Side-chain substitutions in a nanobody against a bacterial KaiB domain-containing protein

The nanobody covers a surface of this bacterial KaiB domain-containing protein that runs from the N-terminus across neighboring strands to a loop and a helix. The surface mixes aliphatic side chains with charged ones.

Target sequence: MTGYAFRLYVAGESERSSAAEANLRALAGALLPGGYELDVVDVMAQPELAEEQRILATPTVVRLVPLPQLRVIGDLSDPPRVANALGLPGELQEARKEKEAGGA

Starting nanobody sequence: QVQLVETGGGLVQAGGSLRLSCATSGFLFNILAQGWYRQAPGKERELVASIFRSGSMFYADSVKGRFTISRDNAKNTISLEMNSLKPDDTAVYYCNIVDANSVHPQNWGQGTQVTVSS

The predicted pose of the binder on its target:
């Protein structure tokens, strides 16, 4: 377990909702191999939960743990952007990792 | 809206043990996670341990095998058993919770000071 917990807000059982969940699970699975918690909320079924978090658009993912909370709005199809915005450990391929290093 | 009171800190020699306790009160709905954080002077607050609603637990690498988090939901308390303490564990320790229905900024208690002498 890696200490990360997320809530994904989606609107209904649509292809967009399924894609957002799949994108998040693929990203979190790659960067958090020790595991994570994910709770998916359908705002059509539970609109009060979206209102309490001031969710203005779906899909939206919120990192609940660790604090502070962070969030990303959109379809989550850009793994580097999403990982950075959610403060996930490890870097998705950043260009400058090769040979230099400055050693250690 | 949520009140957090940390207790159990103190001064202890390296290798020693402490048990922290966190009392929570106020308006709590559906708790998703409960955890302990710490902040050393000049550093940012970091997650030390968490219990999720599923029962899964997280420990930071620096404390694995030495710290144990536990909870008593009937009493709204969270504990952190800290063993084999090192000077690097010196910090103010804070508890916090994540409620499924909360939209509020995270509130922090005053924390409890843990000082580990070498």
């Amino acid at each position: 377990m890696t200490g990360y917990a997320f809530r994904l807000y989606v609107a209904g059982e649509s292809e967009r909702s399924s894609a957002a969940e799949a994108n998040l699970r693929a990203l979190a699975g790659a960067l958090l191999p020790g595991g994570y918690e994910l709770d998916v909320v359908d705002v059509m079924a539970q609109p009060e939960l979206a209102e309490e978090q001031r969710i203005l658009a779906t899909p939206t993912v919120v990192r609940l743990v660790p604090l502070p909370q962070l969030r990303v709005i959109g379809d989550l199809s850009d793994p580097p952007r999403v990982a950075n915005a959610l403060g996930l450990p490890g870097e998705l391929q950043e260009a400058r990792k090769e040979k230099e290093a400055g050693g250690a | 809206q949520v009140q957090l009171v940390e207790t159990g800190g103190g001064l202890v020699q390296a290798g020693g043990s402490l048990r922290l306790s966190c009392a929570t009160s106020g308006f709590l709905f559906n708790i998703l996670a409960q955890g302990w954080y710490r902040q050393a002077p000049g550093k940012e607050r970091e997650l030390v341990a968490s219990i999720f609603r599923s029962g899964s637990m997280f420990y930071a690498d620096s404390v694995k095998g030495r710290f144990t988090i536990s909870r008593d939901n009937a009493k709204n308390t969270i504990s952190l058993e800290m063993n084999s303490l090192k000077p690097d564990d010196t910090a103010v320790y804070y508890c916090n919770i994540v409620d499924a229905n909360s939209v509020h900024p995270q509130n922090w208690g005053q924390g409890t000071q843990v000082t580990v002498s070498s």

All structures and changes in binding are computed predictions, and none has been confirmed by measurement. At the start, CDR2 lies over the target's N-terminus and Glu37, while CDR1, CDR3 and the framework gather around target Leu64 to Leu67. Each mutant is made from, and compared with, the best design so far, called the baseline. Residues belong to the nanobody unless identified as the target's.

The first mutant is F52V+V103I. Phe52 in CDR2 rests against target Met1, Gly3, Ala5, Glu37 and Val65, and Val103 in CDR3 against target Glu52. Checked in silico, the pair looks like a large downgrade. No reliable binding arrangement emerges. Valine may be too short to replace the ring, although neither substitution is tested alone.

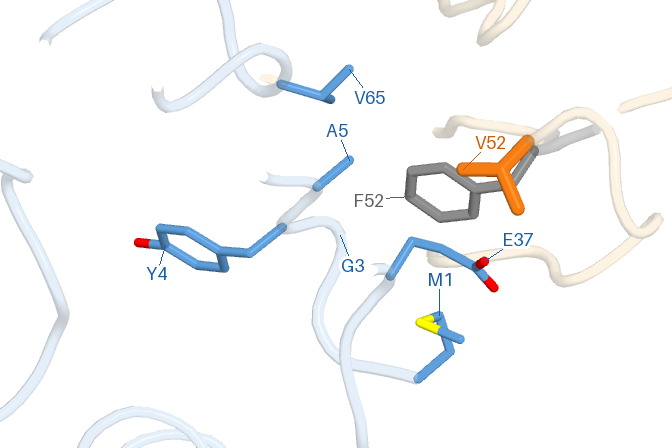
F52V overlaid on the baseline pose near target Gly3, Ala5, Glu37 and Val65, with the old side chain gray, the new one orange and target residues blue. These views use one predicted model apiece and draw its polar contacts as dashes; some don't hold up in repeat predictions, and the text doesn't count them.

F52L replaces the same ring, between the target's N-terminus and strands, with leucine. Following this substitution, predicted binding is enhanced, and the mutant becomes the baseline. The nanobody shifts, placing Leu52 against target Tyr36 and Glu37. Leu32 reaches target Asp39, Leu47 meets target Thr2, and Ser50 hydrogen-bonds to the backbone of target Gly3. This seating apparently outweighs the loss of hydrogen bonds from Ser54 and Ser56 to target Glu37.

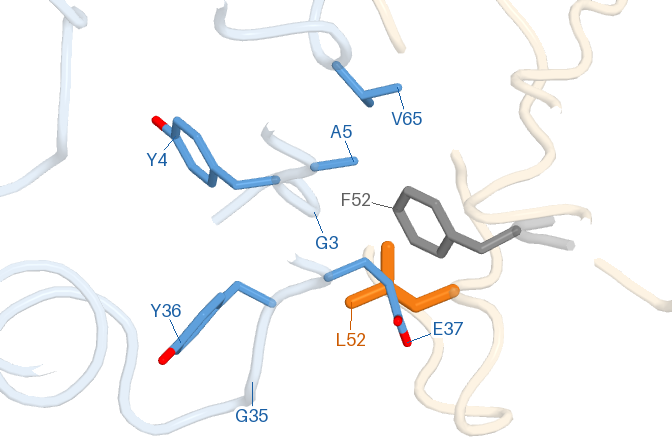
F52L beside target Gly35, Tyr36 and Glu37.

V103L+Q106H alters CDR3. Val103 touches target Glu52 and Gln53 and hydrogen-bonds to the latter through its backbone, while Gln106 grazes target Leu67. Where these substitutions are made, predicted affinity slips. His106 contacts target Leu67 and Gln69, but Leu103 keeps only target Glu52, and Ser50 loses its bond to target Gly3. The lost hydrogen bonds may cost more than the new packing returns.

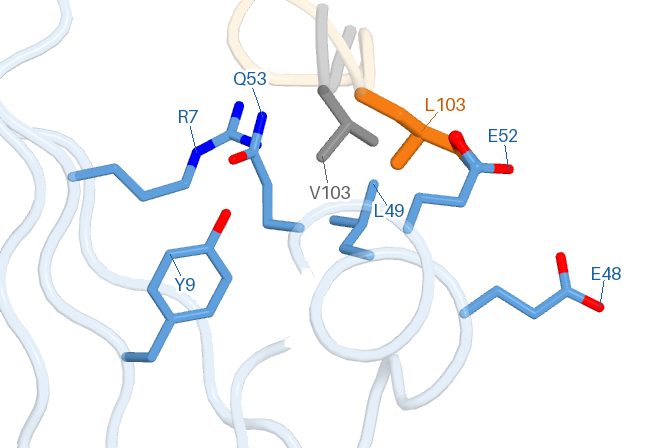
V103L near target Leu49, Glu52 and Gln53.

S56T adds a methyl group to a CDR2 serine that only brushes target Gly34. From what the model says, it likely diminishes binding. The mutant cannot be placed on the target with confidence, and the faint original contact does not explain why.

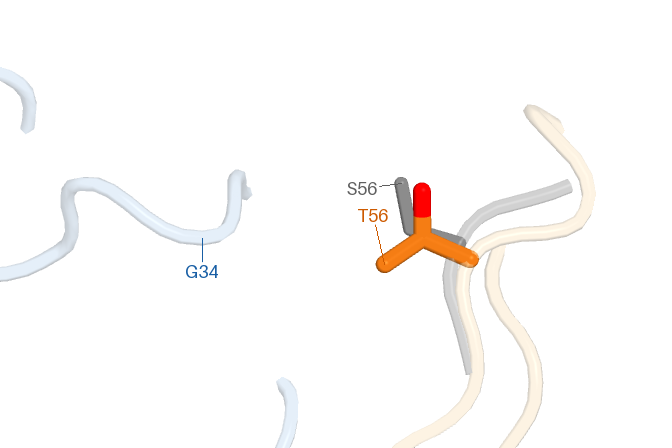
S56T beside target Gly34.

F58L changes a CDR2 ring that lies across target Met1, Thr2, Gly3 and Gly34. With this substitution, the nanobody likely ranks far below the baseline in predicted binding. Its position on the target becomes uncertain. Glycines leave their backbone exposed, and a flat ring probably covers such a surface better than a branched side chain does.

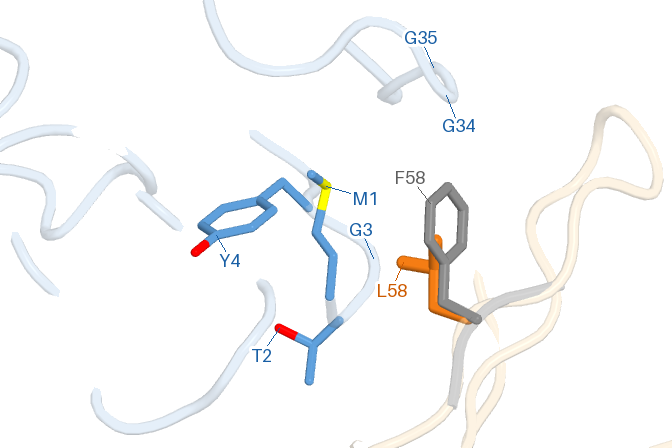
F58L overlaid on the baseline pose near target Met1, Thr2, Gly3 and Gly34.

D99R+Q106H changes Asp99 in CDR3, whose backbone hydrogen-bonds to target Arg7, and Gln106, at the edge of target Leu67. Checked in silico, this looks like a large upgrade, and both substitutions are carried forward. His106 rests on target Leu67 and hydrogen-bonds to the backbone of target Leu64. Arg99 only skims target Arg7 and Asp39, but Ala100 trades its bond to target Arg7 for contact with target Asp39, which also gains a bond to the Asn101 backbone. The benefit may come from CDR3 settling differently. His106 was also in the lower-ranked V103L+Q106H, so it cannot be given sole credit.

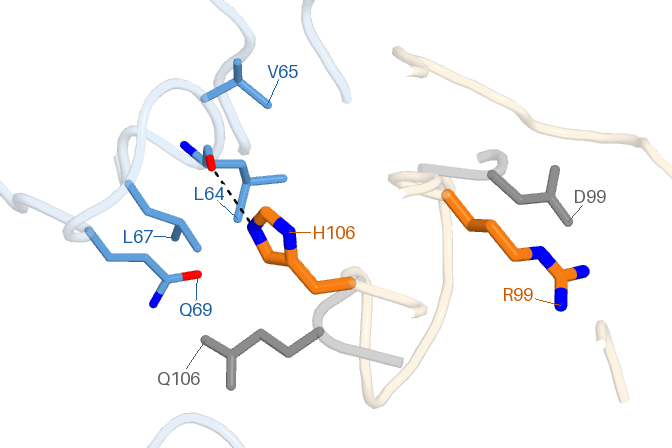
D99R+Q106H, with the earlier nanobody overlaid on the new pose, near target Leu64, Val65, Leu67 and Gln69.

L32I+A33V lies in CDR1, where Leu32 contacts target Glu37 and Asp39, and Ala33 scarcely reaches target Val65. Following these substitutions, computed binding is enhanced, and both join the baseline. Ile32 keeps target Glu37, Val33 sits against target Val65, and Leu52 gains target Gly35, while Val98 leaves target Leu64 and Val65. Closer hydrophobic packing at position 33 is a plausible reason, but its effect is not isolated.

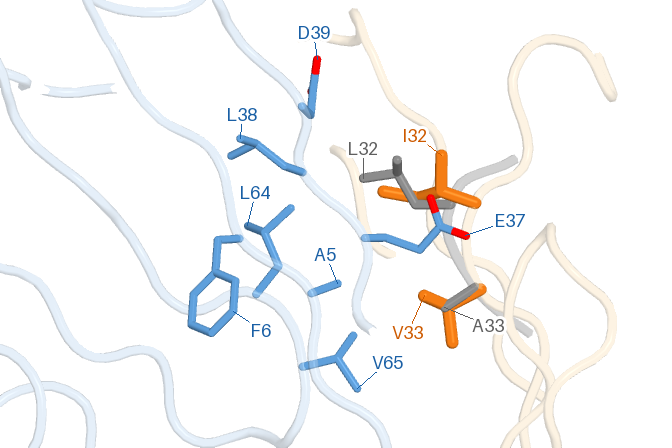
L32I+A33V near target Glu37, Asp39 and Val65.

V33G removes the side chain that now meets target Val65. Where this substitution is made, predicted affinity falls steeply. No dependable complex is found. Glycine probably leaves a gap at this hydrophobic patch and may also loosen CDR1.

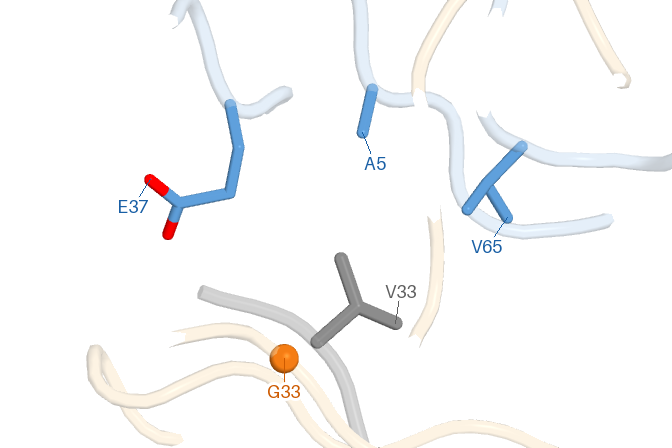
V33G overlaid on the baseline pose near target Ala5, Glu37 and Val65.

I32N puts a polar amide in place of the isoleucine lying against target Glu37. From what the model says, it likely diminishes binding greatly. The bound arrangement is unresolved. Although the target residue is charged, position 32 may depend on nonpolar contact with its carbon chain, which asparagine supplies poorly.

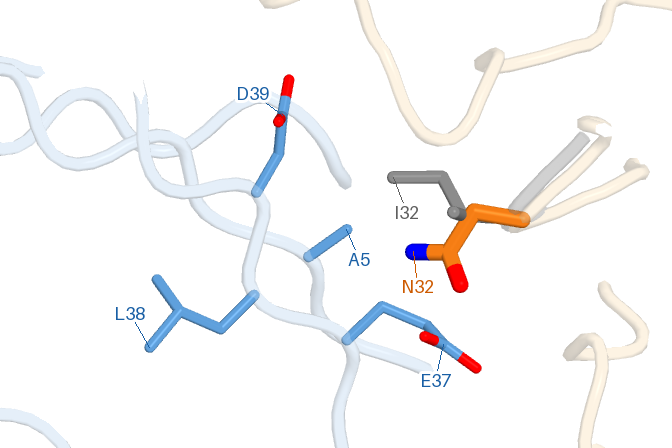
I32N overlaid on the baseline pose near target Ala5, Glu37 and Asp39.

A100S adds a hydroxyl to the CDR3 alanine touching target Asp39. With it, the nanobody likely ranks alongside the baseline in predicted binding, and Ala100 is retained. Ser100 makes the same contact without a new hydrogen bond, suggesting that either small side chain fits.

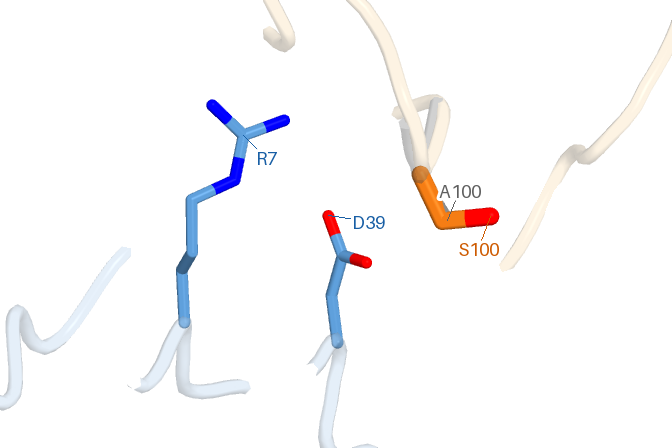
A100S beside target Arg7 and Asp39.

L52V+F58Y changes Leu52, which follows target Gly35, Tyr36 and Glu37, and Phe58, which covers the target's N-terminus and Gly34. Checked in silico, the mutant looks like a large downgrade. Tyr58 keeps the N-terminal contacts and hydrogen-bonds to the backbone of target Gly34, whereas Val52 reaches only target Glu37. Valine's shorter reach is a plausible cause, though the tyrosine may contribute.

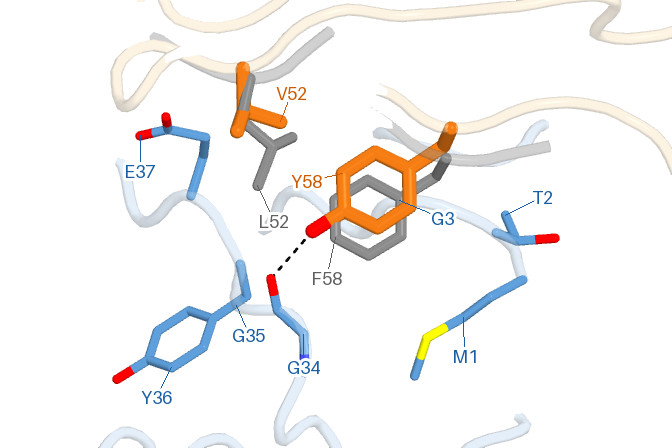
L52V+F58Y near target Met1 to Gly3 and Gly34 to Glu37.

V33I+N101I enlarges the valine on target Val65 and replaces Asn101, which hydrogen-bonds to target Gln46 and, through its backbone, to target Asp39. Following these substitutions, modelled binding is reduced. Ile33 and Ser50 gain interactions with target Gly3, but Ile101 cannot bond to target Gln46, and Val103 loses its bond to target Gln53. These polar losses may outweigh the gains.

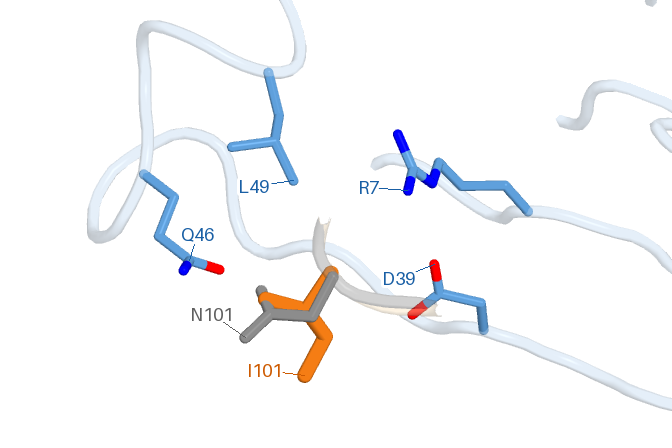
N101I near target Asp39, Gln46 and Leu49.

S50G+F58P changes Ser50, in marginal contact with target Gly3, and the Phe58 ring over the target's N-terminus and Gly34. Where both are made, predicted affinity drops sharply. No convincing placement is obtained. Loss of the ring probably matters, as with F58L, and glycine and proline could both disturb the CDR2 backbone.

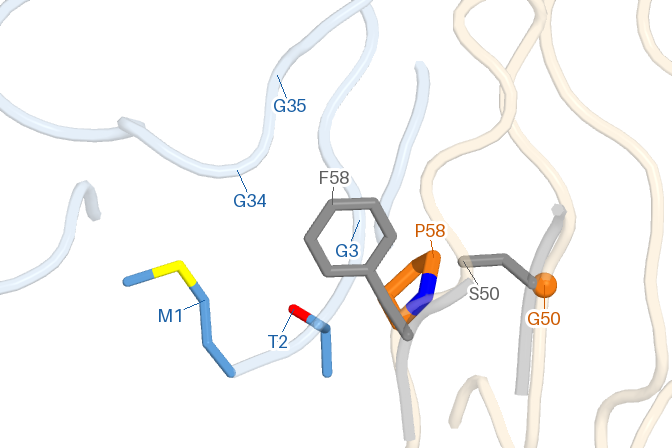
S50G+F58P overlaid on the baseline pose near target Met1, Thr2, Gly3 and Gly34.

A100H+P105D replaces Ala100, against target Asp39, and Pro105, against target Leu64. From what the model says, the pair likely diminishes binding greatly. His100 hydrogen-bonds to target Asp39, and Asp105 keeps target Leu64 while adding a salt bridge to target Arg7 and a hydrogen bond to target Gln69. However, framework Tyr37 loses its bond to the backbone of target Leu67, and His104 leaves target Glu52. The new polar contacts may not repay these losses, the cost of burying charge or the loss of proline's rigidity.

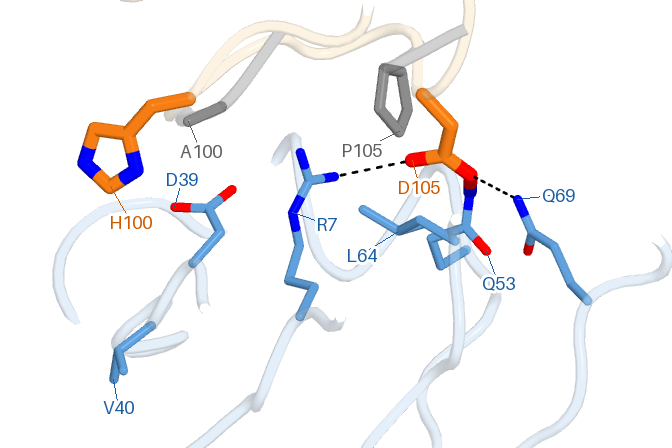
A100H+P105D near target Arg7, Asp39, Leu64 and Gln69.

N101R places a long, positive side chain where asparagine bonds to target Asp39 and Gln46. With it, the nanobody is expected to rank level with the baseline, which keeps Asn101. The backbone bond to target Asp39 survives, while the bond to target Gln46 and that from Val103 to target Gln53 disappear. The same bonds are lost in V33I+N101I, so they probably do not explain that mutant's decline on their own.

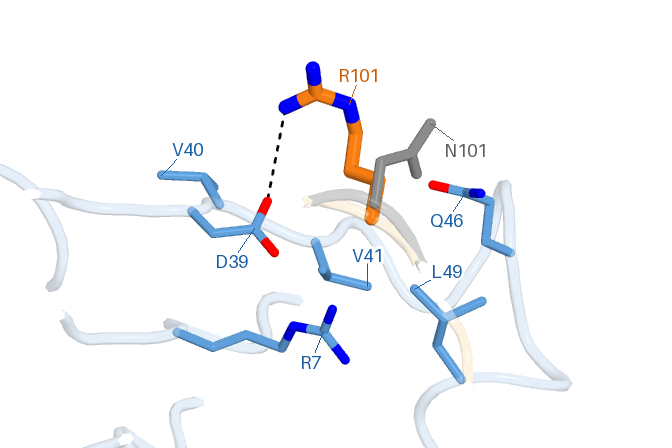
N101R near target Asp39, Val41 and Gln46.

I32R+L52I changes Ile32, on target Glu37, and Leu52, along target Gly35 to Glu37. Checked in silico, it looks like a large downgrade. The complex is too uncertain to assign contacts. Arginine may be too bulky or polar despite the nearby acid, and isoleucine branches closer to the backbone than leucine, so either could be responsible.

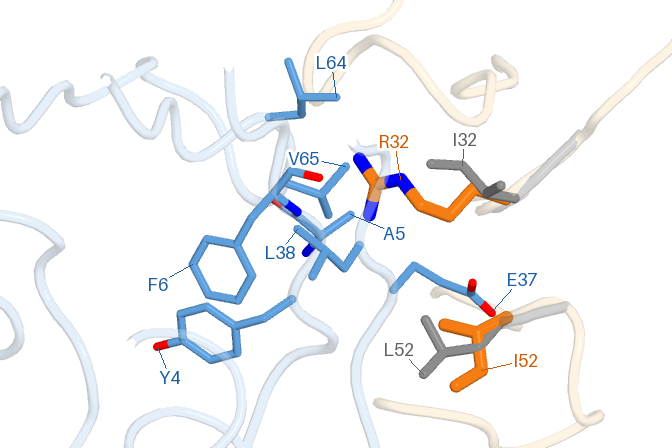
I32R+L52I overlaid on the baseline pose near target Ala5, Glu37 and Val65.

S50F+F58L introduces a ring at Ser50, which just reaches target Gly3, and removes the one covering target Met1 to Gly3 and Gly34. Following this exchange, predicted binding is greatly reduced. Phe50 contacts target Thr2, Gly3 and Val65, but Leu58 misses target Met1, Leu47 leaves target Thr2, and Val103 loses its bond to target Gln53. A ring at position 50 apparently cannot stand in for one at 58.

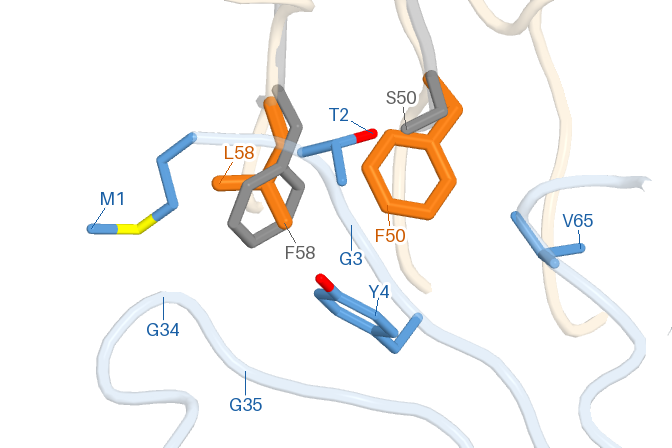
S50F+F58L near target Met1, Thr2, Gly3, Gly34 and Val65.

L52H+S102N replaces Leu52, against target Gly35 to Glu37, and Ser102, whose backbone hydrogen-bonds to target Arg7. Where these substitutions are made, computed affinity falls far. No trustworthy bound structure results. Histidine may suit the leucine site poorly, or asparagine may reshape CDR3, and this mutant does not distinguish the two.

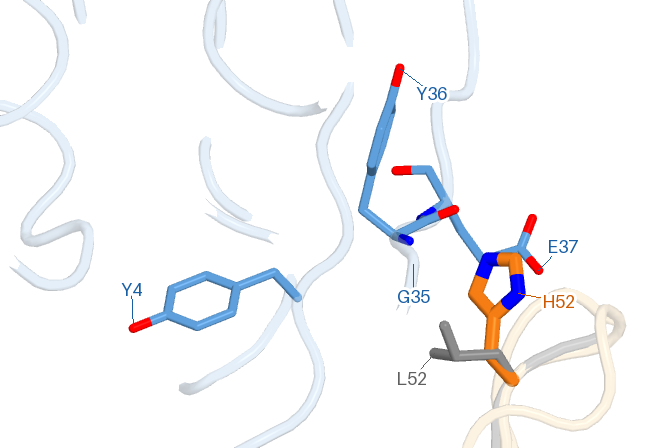
L52H overlaid on the baseline pose near target Gly35, Tyr36 and Glu37.

The best design overall is L32I+A33V+F52L+D99R+Q106H. It is predicted to bind far better than the starting nanobody, with a confidently modelled interface.

Final nanobody sequence: QVQLVETGGGLVQAGGSLRLSCATSGFLFNIIVQGWYRQAPGKERELVASILRSGSMFYADSVKGRFTISRDNAKNTISLEMNSLKPDDTAVYYCNIVRANSVHPHNWGQGTQVTVSS

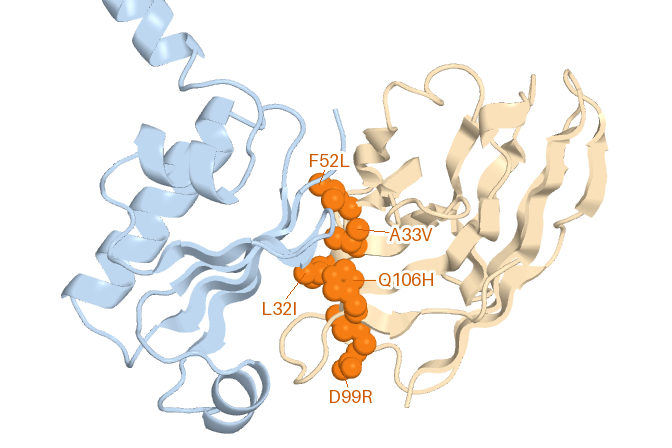
The final complex, with the target pale blue, the nanobody pale orange and side chains that differ from the start as orange spheres.

Against this target, the predictions favor closely fitted nonpolar side chains in CDR1 and CDR2. These are a flat phenylalanine at 58 over the target's N-terminus, leucine at 52 along target Gly35 to Glu37, an aliphatic residue at 32 against target Glu37, and valine at 33 on target Val65. Arg53 complements them with a salt bridge to target Glu37. Tyr37, His106 and Trp108 surround target Leu67, with Tyr37 and His106 also bonding to the target backbone. In CDR3, the predictions favor Arg99 together with His106, a small residue at 100, and retention of Val103 and Pro105. Positions 101 to 103 bond through their backbone to target Asp39, Arg7 and Gln53, and position 101 accepts asparagine or arginine.

The predictions disfavor removing the ring at 58, and they disfavor glycine at 33, asparagine at 32 and threonine at 56. Valine, isoleucine and histidine at 52 also fare poorly, though each appears only alongside another substitution. An added hydrogen bond or salt bridge is no assurance of better predicted binding when established contacts are lost with it.